Designing a minibinder for a basic patch on a UPF0235 protein

The chemical problem at this site was to bind a small greasy surface surrounded by positive charge. On the target, the UPF0235 protein CFH00_01155 from Alphaproteobacteria, a helix offered alanine, methionine and leucine side chains, with arginines and lysines close by. A partner had to cover the nonpolar part without leaving those flexible, charged groups stranded. Nothing here was measured: every structure and every effect on binding is a computed prediction.

The target sequence was MTINRKPFKRHKNGVMISVLLRPGASANRIDGTQNLPDGSVCLVVRVTAAPEKGRANQVLVKHLAKAWRVSQSNLSIVAGAKERTKTLLFEGDAAAGMLMLRRWQAEGLG

The starting binder, a helical protein of 68 residues, was SRAERILTEIRELIEDFLEDEDGDKESGERLIRFLEKEYRLIKNSKDKEAREKAEEAIESFKRRVANL

Predicted complex (target, then binder):
Amino acid sequence: MTINRKPFKRHKNGVMISVLLRPGASANRIDGTQNLPDGSVCLVVRVTAAPEKGRANQVLVKHLAKAWRVSQSNLSIVAGAKERTKTLLFEGDAAAGMLMLRRWQAEGLG
Amino acid sequence: SRAERILTEIRELIEDFLEDEDGDKESGERLIRFLEKEYRLIKNSKDKEAREKAEEAIESFKRRVANL
């Protein structure tokens, strides 16, 4: 069985998550993963907030923290704050974080 | 089975370490300790094959880390 590429990557301070943010949606939703043209994989997240500076980002972080049942203080945008493709850092033990996210993905992140 | 799921997860964490980032010895040792804690979850499993395969995967990984 081939293991699919995933939007999660080990980092010394935790786990990096690649996200494609879709603002202005009818509901907050995690839509699964998408392959980008450069071969990377990102998690597609729709949020209801308009694409105003910072508002969609705040909703993104809050929504993911709730979905993963983690503290917002451990989840932050570390790259791409003004772009739709973003990198988030989930701070903590890298192995524990990778396992939690792999289990969450395997449960049908949608 | 739960034991097979945990074996798969152990293998995937090892693969992540070996594939994505050049881990150093310290990060490899931290992962080993984490994997050993995960292995304890299947110590009561009647699935002997999964237990043995998980042990083998962890021991092989220990040798890789020792050479970093």

In the starting model, the binder's first helix presented Glu9, Glu12 and Asp16 to the target's basic residues, and its second helix contributed Phe34 and Glu38. This design served as the current lead until a variant outranked it.

The first step put glutamine in place of Glu12, isoleucine in place of Leu13 and tyrosine in place of Phe34. The variant's predicted affinity was lower than the current lead's. Glu12 had formed a salt bridge with the target's Arg102, Leu13 had grazed its helix, and Phe34 had rested on its Ala95, Ala96 and Leu99. The variant could not be placed reliably, and blame could not be divided among the lost charge, the altered branching and the added hydroxyl.

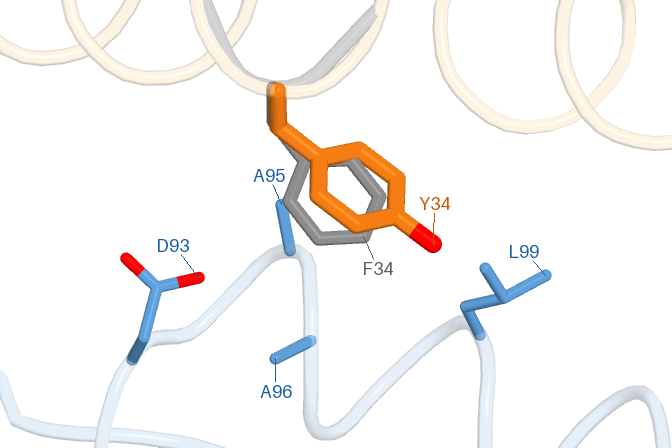
Tyrosine in place of Phe34, overlaid on the earlier pose near target Ala95, Ala96 and Leu99, with the old side chain gray, the new one orange and target residues blue. The close-ups each come from a single predicted structure, whose polar contacts are dashed; only those that persist from model to model count as bonds in the text.

With tryptophan in place of Glu9 and alanine in place of both Leu13 and Glu21, modelled binding was weaker than for the current lead. Glu9 had lain against the target's Leu99 and paired with its Arg103, whereas Glu21, in a loop, had no lasting contact. No dependable pose emerged. Exchanging an acid for a bulky ring was a plausible cost, though shortening Leu13 could also have mattered.

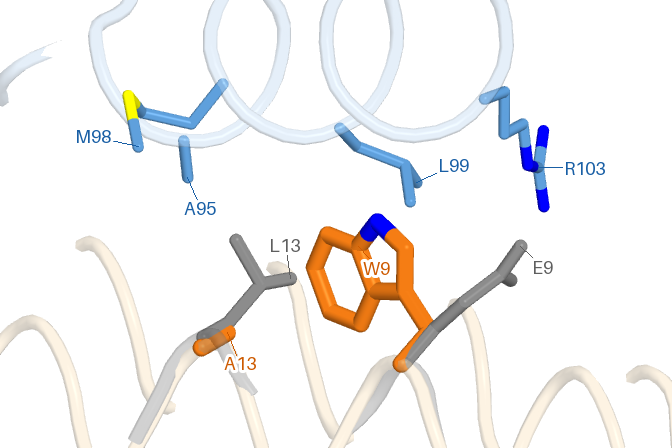
Tryptophan in place of Glu9 and alanine in place of Leu13, overlaid on the earlier pose near target Met98, Leu99 and Arg103.

Introducing glutamine in place of Glu38 was predicted to lower binding. This second-helix glutamate had touched the target's Leu99 and formed a salt bridge with its Arg103; the variant's position was uncertain. Since glutamine keeps nearly the same shape, the result suggested that the charge was useful in this design.

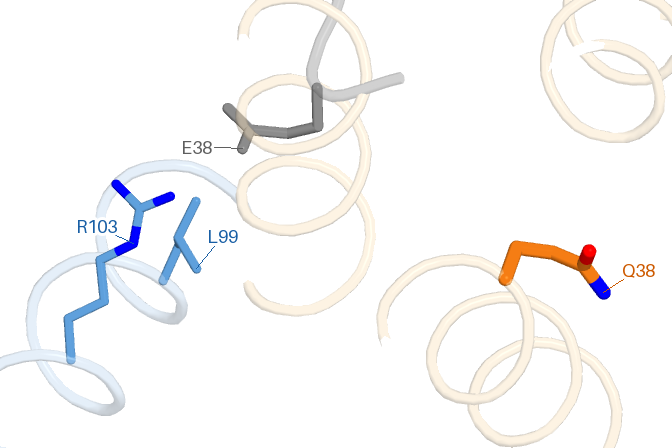
Glutamine in place of Glu38, overlaid on the earlier pose beside target Leu99 and Arg103.

Tyrosine in place of Asp20, leucine in place of Phe34 and lysine in place of Glu38 were together unfavorable for computed binding. Asp20, in the loop after the first helix, had no steady partner to lose. Leucine, however, offered less surface than phenylalanine, and lysine put a positive charge where an acid had met the target's Arg103. Either could have hurt, but no trustworthy pose was available to check.

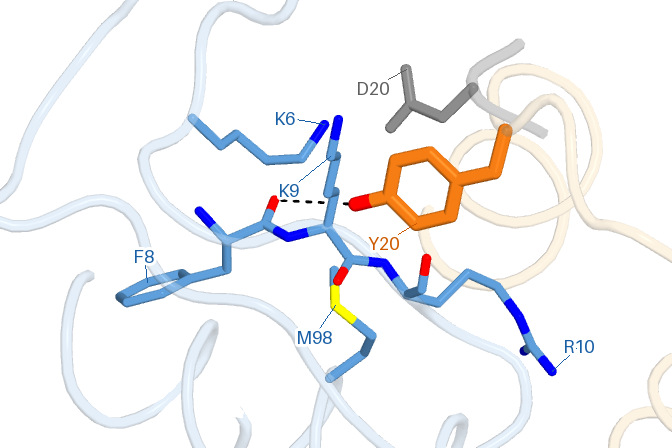
Tyrosine in place of Asp20, with target Lys6, Phe8, Lys9, Arg10 and Met98.

Under alanine in place of Glu12, glycine in place of Asp20 and arginine in place of Phe34, the predicted interface became neither stronger nor weaker. That was surprising, since the substitutions removed both the acid facing the target's Arg102 and the ring covering its nonpolar patch. This variant also lacked a reliable pose, so the contacts did not explain the tie. The starting design stayed in the lead.

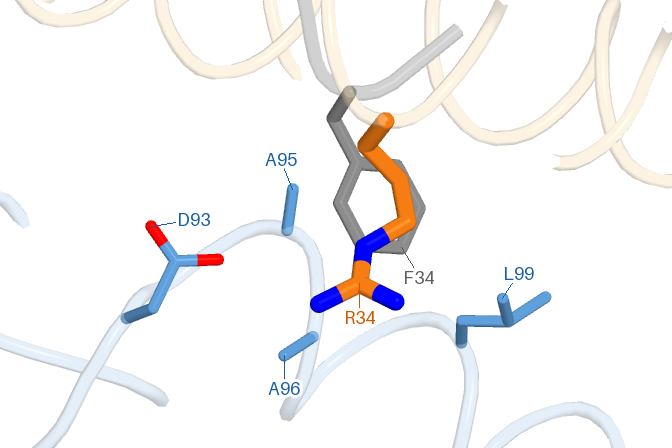
Arginine in place of Phe34, with target Asp93, Ala95, Ala96 and Leu99.

As for serine in place of Glu9, the binder ended up with poorer predicted binding. Serine is short and uncharged, ill suited to reproducing glutamate's packing on the target's Leu99 or its salt bridge with Arg103. That was the likely cost, although the new binding arrangement remained unresolved.

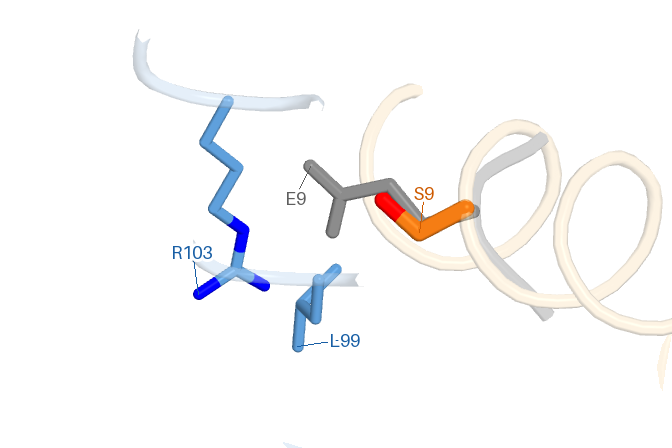
Serine in place of Glu9, beside target Leu99 and Arg103.

With tyrosine in place of Asp16, the variant's affinity, as modelled, seemed lower than the current lead's. Asp16 had linked the target's Lys6 and Arg102 through salt bridges while touching its Met98. The variant found no convincing placement. A large neutral ring was presumably a poor replacement for a compact acid between positive groups.

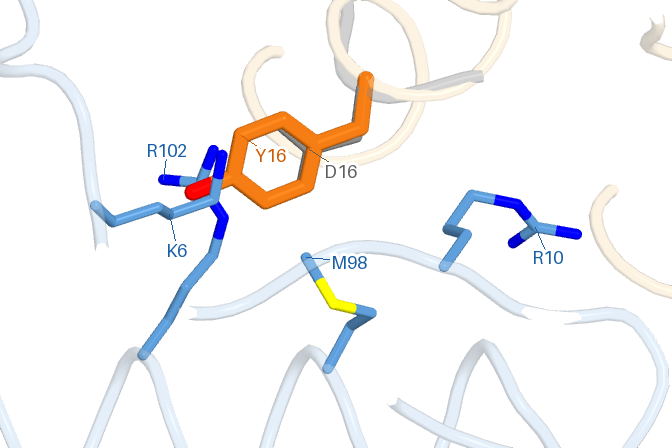
Tyrosine in place of Asp16, overlaid on the earlier pose among target Lys6, Arg10, Met98 and Arg102.

With methionine in place of Asp20, predicted binding was stronger than for the current lead. Where the aspartate had made no steady contact, methionine settled against the target's Arg10, His11 and Lys12. Arginine and lysine carry hydrocarbon stems beneath their charged tips, and a long, flexible nonpolar side chain could plausibly exploit that surface. This variant became the current lead.

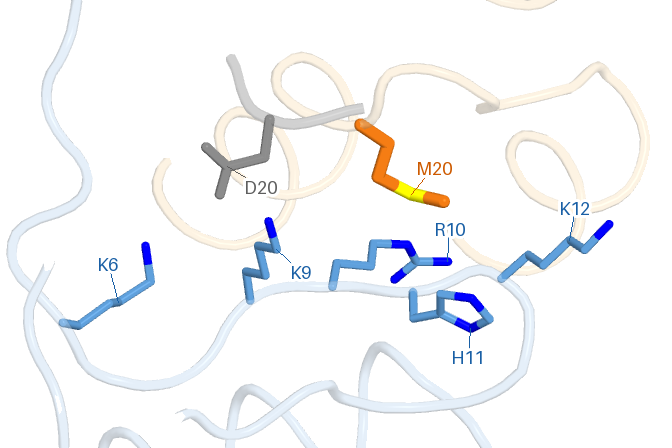
Methionine in place of Asp20, with target Arg10, His11 and Lys12.

Introducing aspartate in place of Glu9 left computed binding essentially intact. The shorter acid still lay against the target's Leu99 and still paired with its Arg103. Set beside the serine result, this suggested that charge mattered more here than exact length. The current lead kept its glutamate.

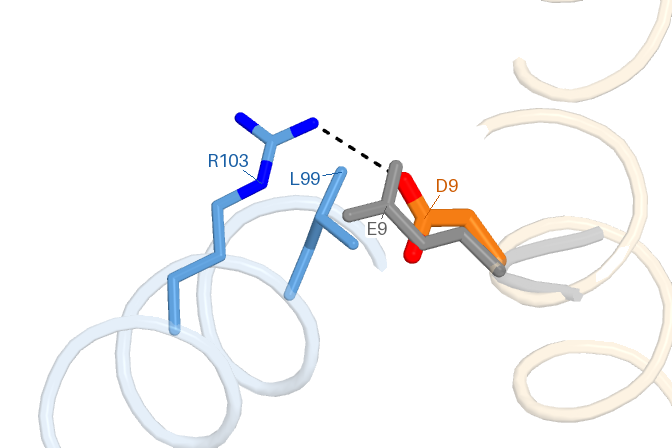
Aspartate in place of Glu9, beside target Leu99 and Arg103.

Isoleucine in place of Leu13, glutamine in place of Asp22 and tyrosine in place of Arg30 were, as a set, strongly unfavorable for predicted binding. In the current lead, Leu13 rested on the target's Ala95, while Asp22 in the loop and Arg30 in the second helix only brushed its Lys12. The variant had no secure pose. Isoleucine, which branches near the backbone and suits helices less well than leucine, had now appeared in two losing combinations, but never alone.

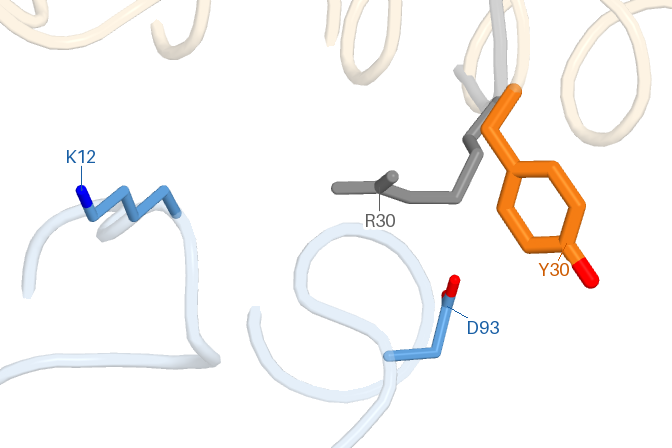
Tyrosine in place of Arg30, overlaid on the earlier pose near target Lys12 and Asp93.

Under leucine in place of Met20, the modelled interface became weaker. Leucine kept the contact with the target's Arg10 but gave up its His11 and Lys12. The binder's Asp16 also lost its salt bridge with target Lys6 and its contact with Met98. Nonpolar character alone was apparently insufficient; methionine's unbranched reach seemed to fit this surface better, and methionine stayed.

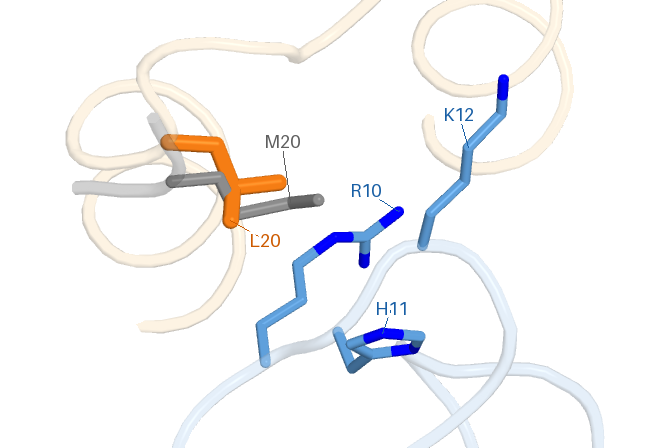
Leucine in place of Met20, with target Arg10, His11 and Lys12.

As for glutamate in place of Ser27, the binder ended up binding far better in the prediction. The serine, in the second helix, had only just reached the target's Arg10. Glutamate formed a salt bridge with that arginine and lay against target Lys12, while the binder's Leu13 gained contact with target Leu99. Added length and negative charge probably secured the same basic stretch that Met20 covered. This variant, carrying both substitutions, became the current lead.

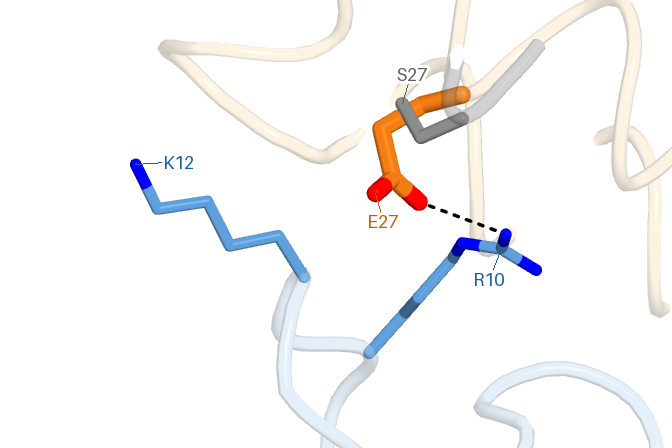
Glutamate in place of Ser27, with target Arg10 and Lys12.

With asparagine in place of Glu12, the variant's predicted affinity seemed about the same as the current lead's. Asparagine still packed against the target's Arg102, but the salt bridge was gone. That ion pair therefore appeared dispensable, perhaps because the binder's Asp16 also served the same arginine. The substitution was not carried forward.

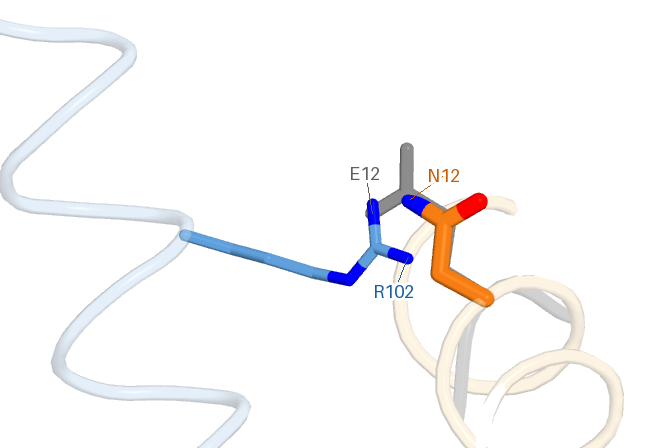
Asparagine in place of Glu12, beside target Arg102.

With glutamine in place of Asp16, computed binding was far weaker than for the current lead. Glutamine is longer and neutral, unable to reproduce the salt bridges with the target's Lys6 and Arg102, and the variant could not be positioned with any certainty. Together with the tyrosine result, this argued for a small acid here, although neither substitution separated size from charge.

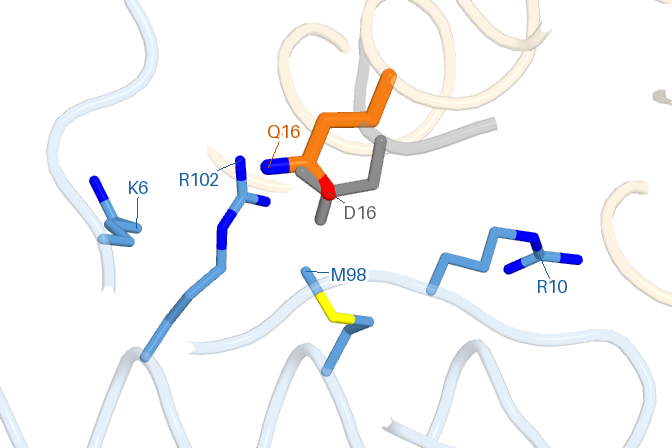
Glutamine in place of Asp16, among target Lys6, Arg10, Met98 and Arg102.

Introducing isoleucine in place of Phe34 was predicted to lower binding sharply. The ring had spread across the target's Ala95, Ala96 and Leu99, and without it no clear pose emerged. A smaller, branched side chain may have covered that patch poorly. The earlier tie involving arginine at this position, though clouded by its companion substitutions, cautioned against concluding that only a ring would do.

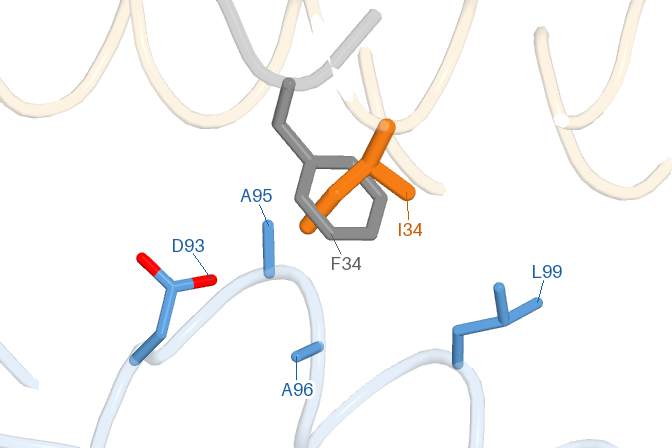
Isoleucine in place of Phe34, with target Asp93, Ala95, Ala96 and Leu99.

Glutamate in place of Leu41, alanine in place of Lys43 and phenylalanine in place of Arg64 were together favorable for predicted binding. None of these positions, in the second and third helices, touched the target steadily before or after. Elsewhere, binder Glu38 regained contact with target Leu99, while Leu13 lost target Ala95 and Phe17 lost target Arg10. These shifts did not clearly explain the gain. A more negative binder may have suited the basic site, but no single substitution could be credited. The variant became the current lead.

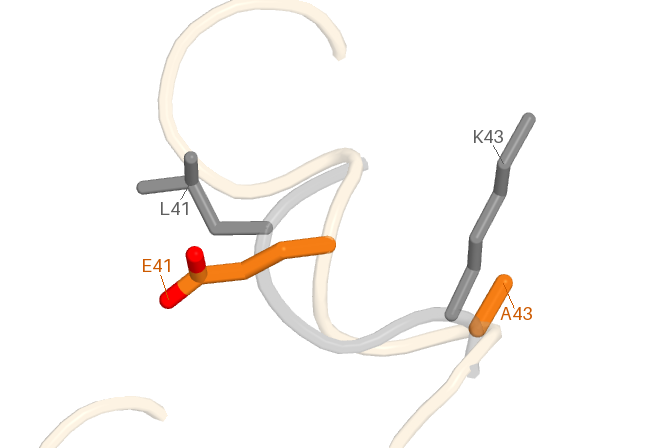
Glutamate in place of Leu41 and alanine in place of Lys43, with no target residue near enough to be drawn.

That design was the best of the run, with a confidently modelled interface and far better predicted binding than the start. It carried Met20, Glu27, Glu41, Ala43 and Phe64.

Its sequence was SRAERILTEIRELIEDFLEMEDGDKEEGERLIRFLEKEYREIANSKDKEAREKAEEAIESFKRFVANL

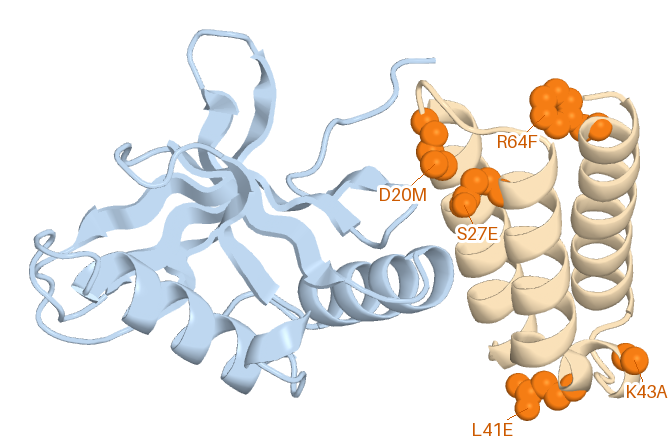
The final complex, with the target pale blue, the binder pale orange and the side chains that differ from the start as orange spheres.

Overall, the predictions favored nonpolar cover for the target's helix, bordered by well-placed acids. On the binder, that meant phenylalanine at 34 over target Ala95, Ala96 and Leu99, with Leu13 alongside, though leucine's role was never tested alone. They favored aspartate at 16 between target Lys6 and Arg102, either acid at 9 facing Arg103, and glutamate at 38, at least in the starting design. The target's stretch from Arg10 to Lys12 was best served by a long, flexible methionine at binder position 20 and a glutamate at 27, while position 12 tolerated a neutral amide. The changes to avoid, by these predictions, were larger neutral residues at 16, loss of the acid at 9 or 38, isoleucine at 34 and leucine in place of Met20.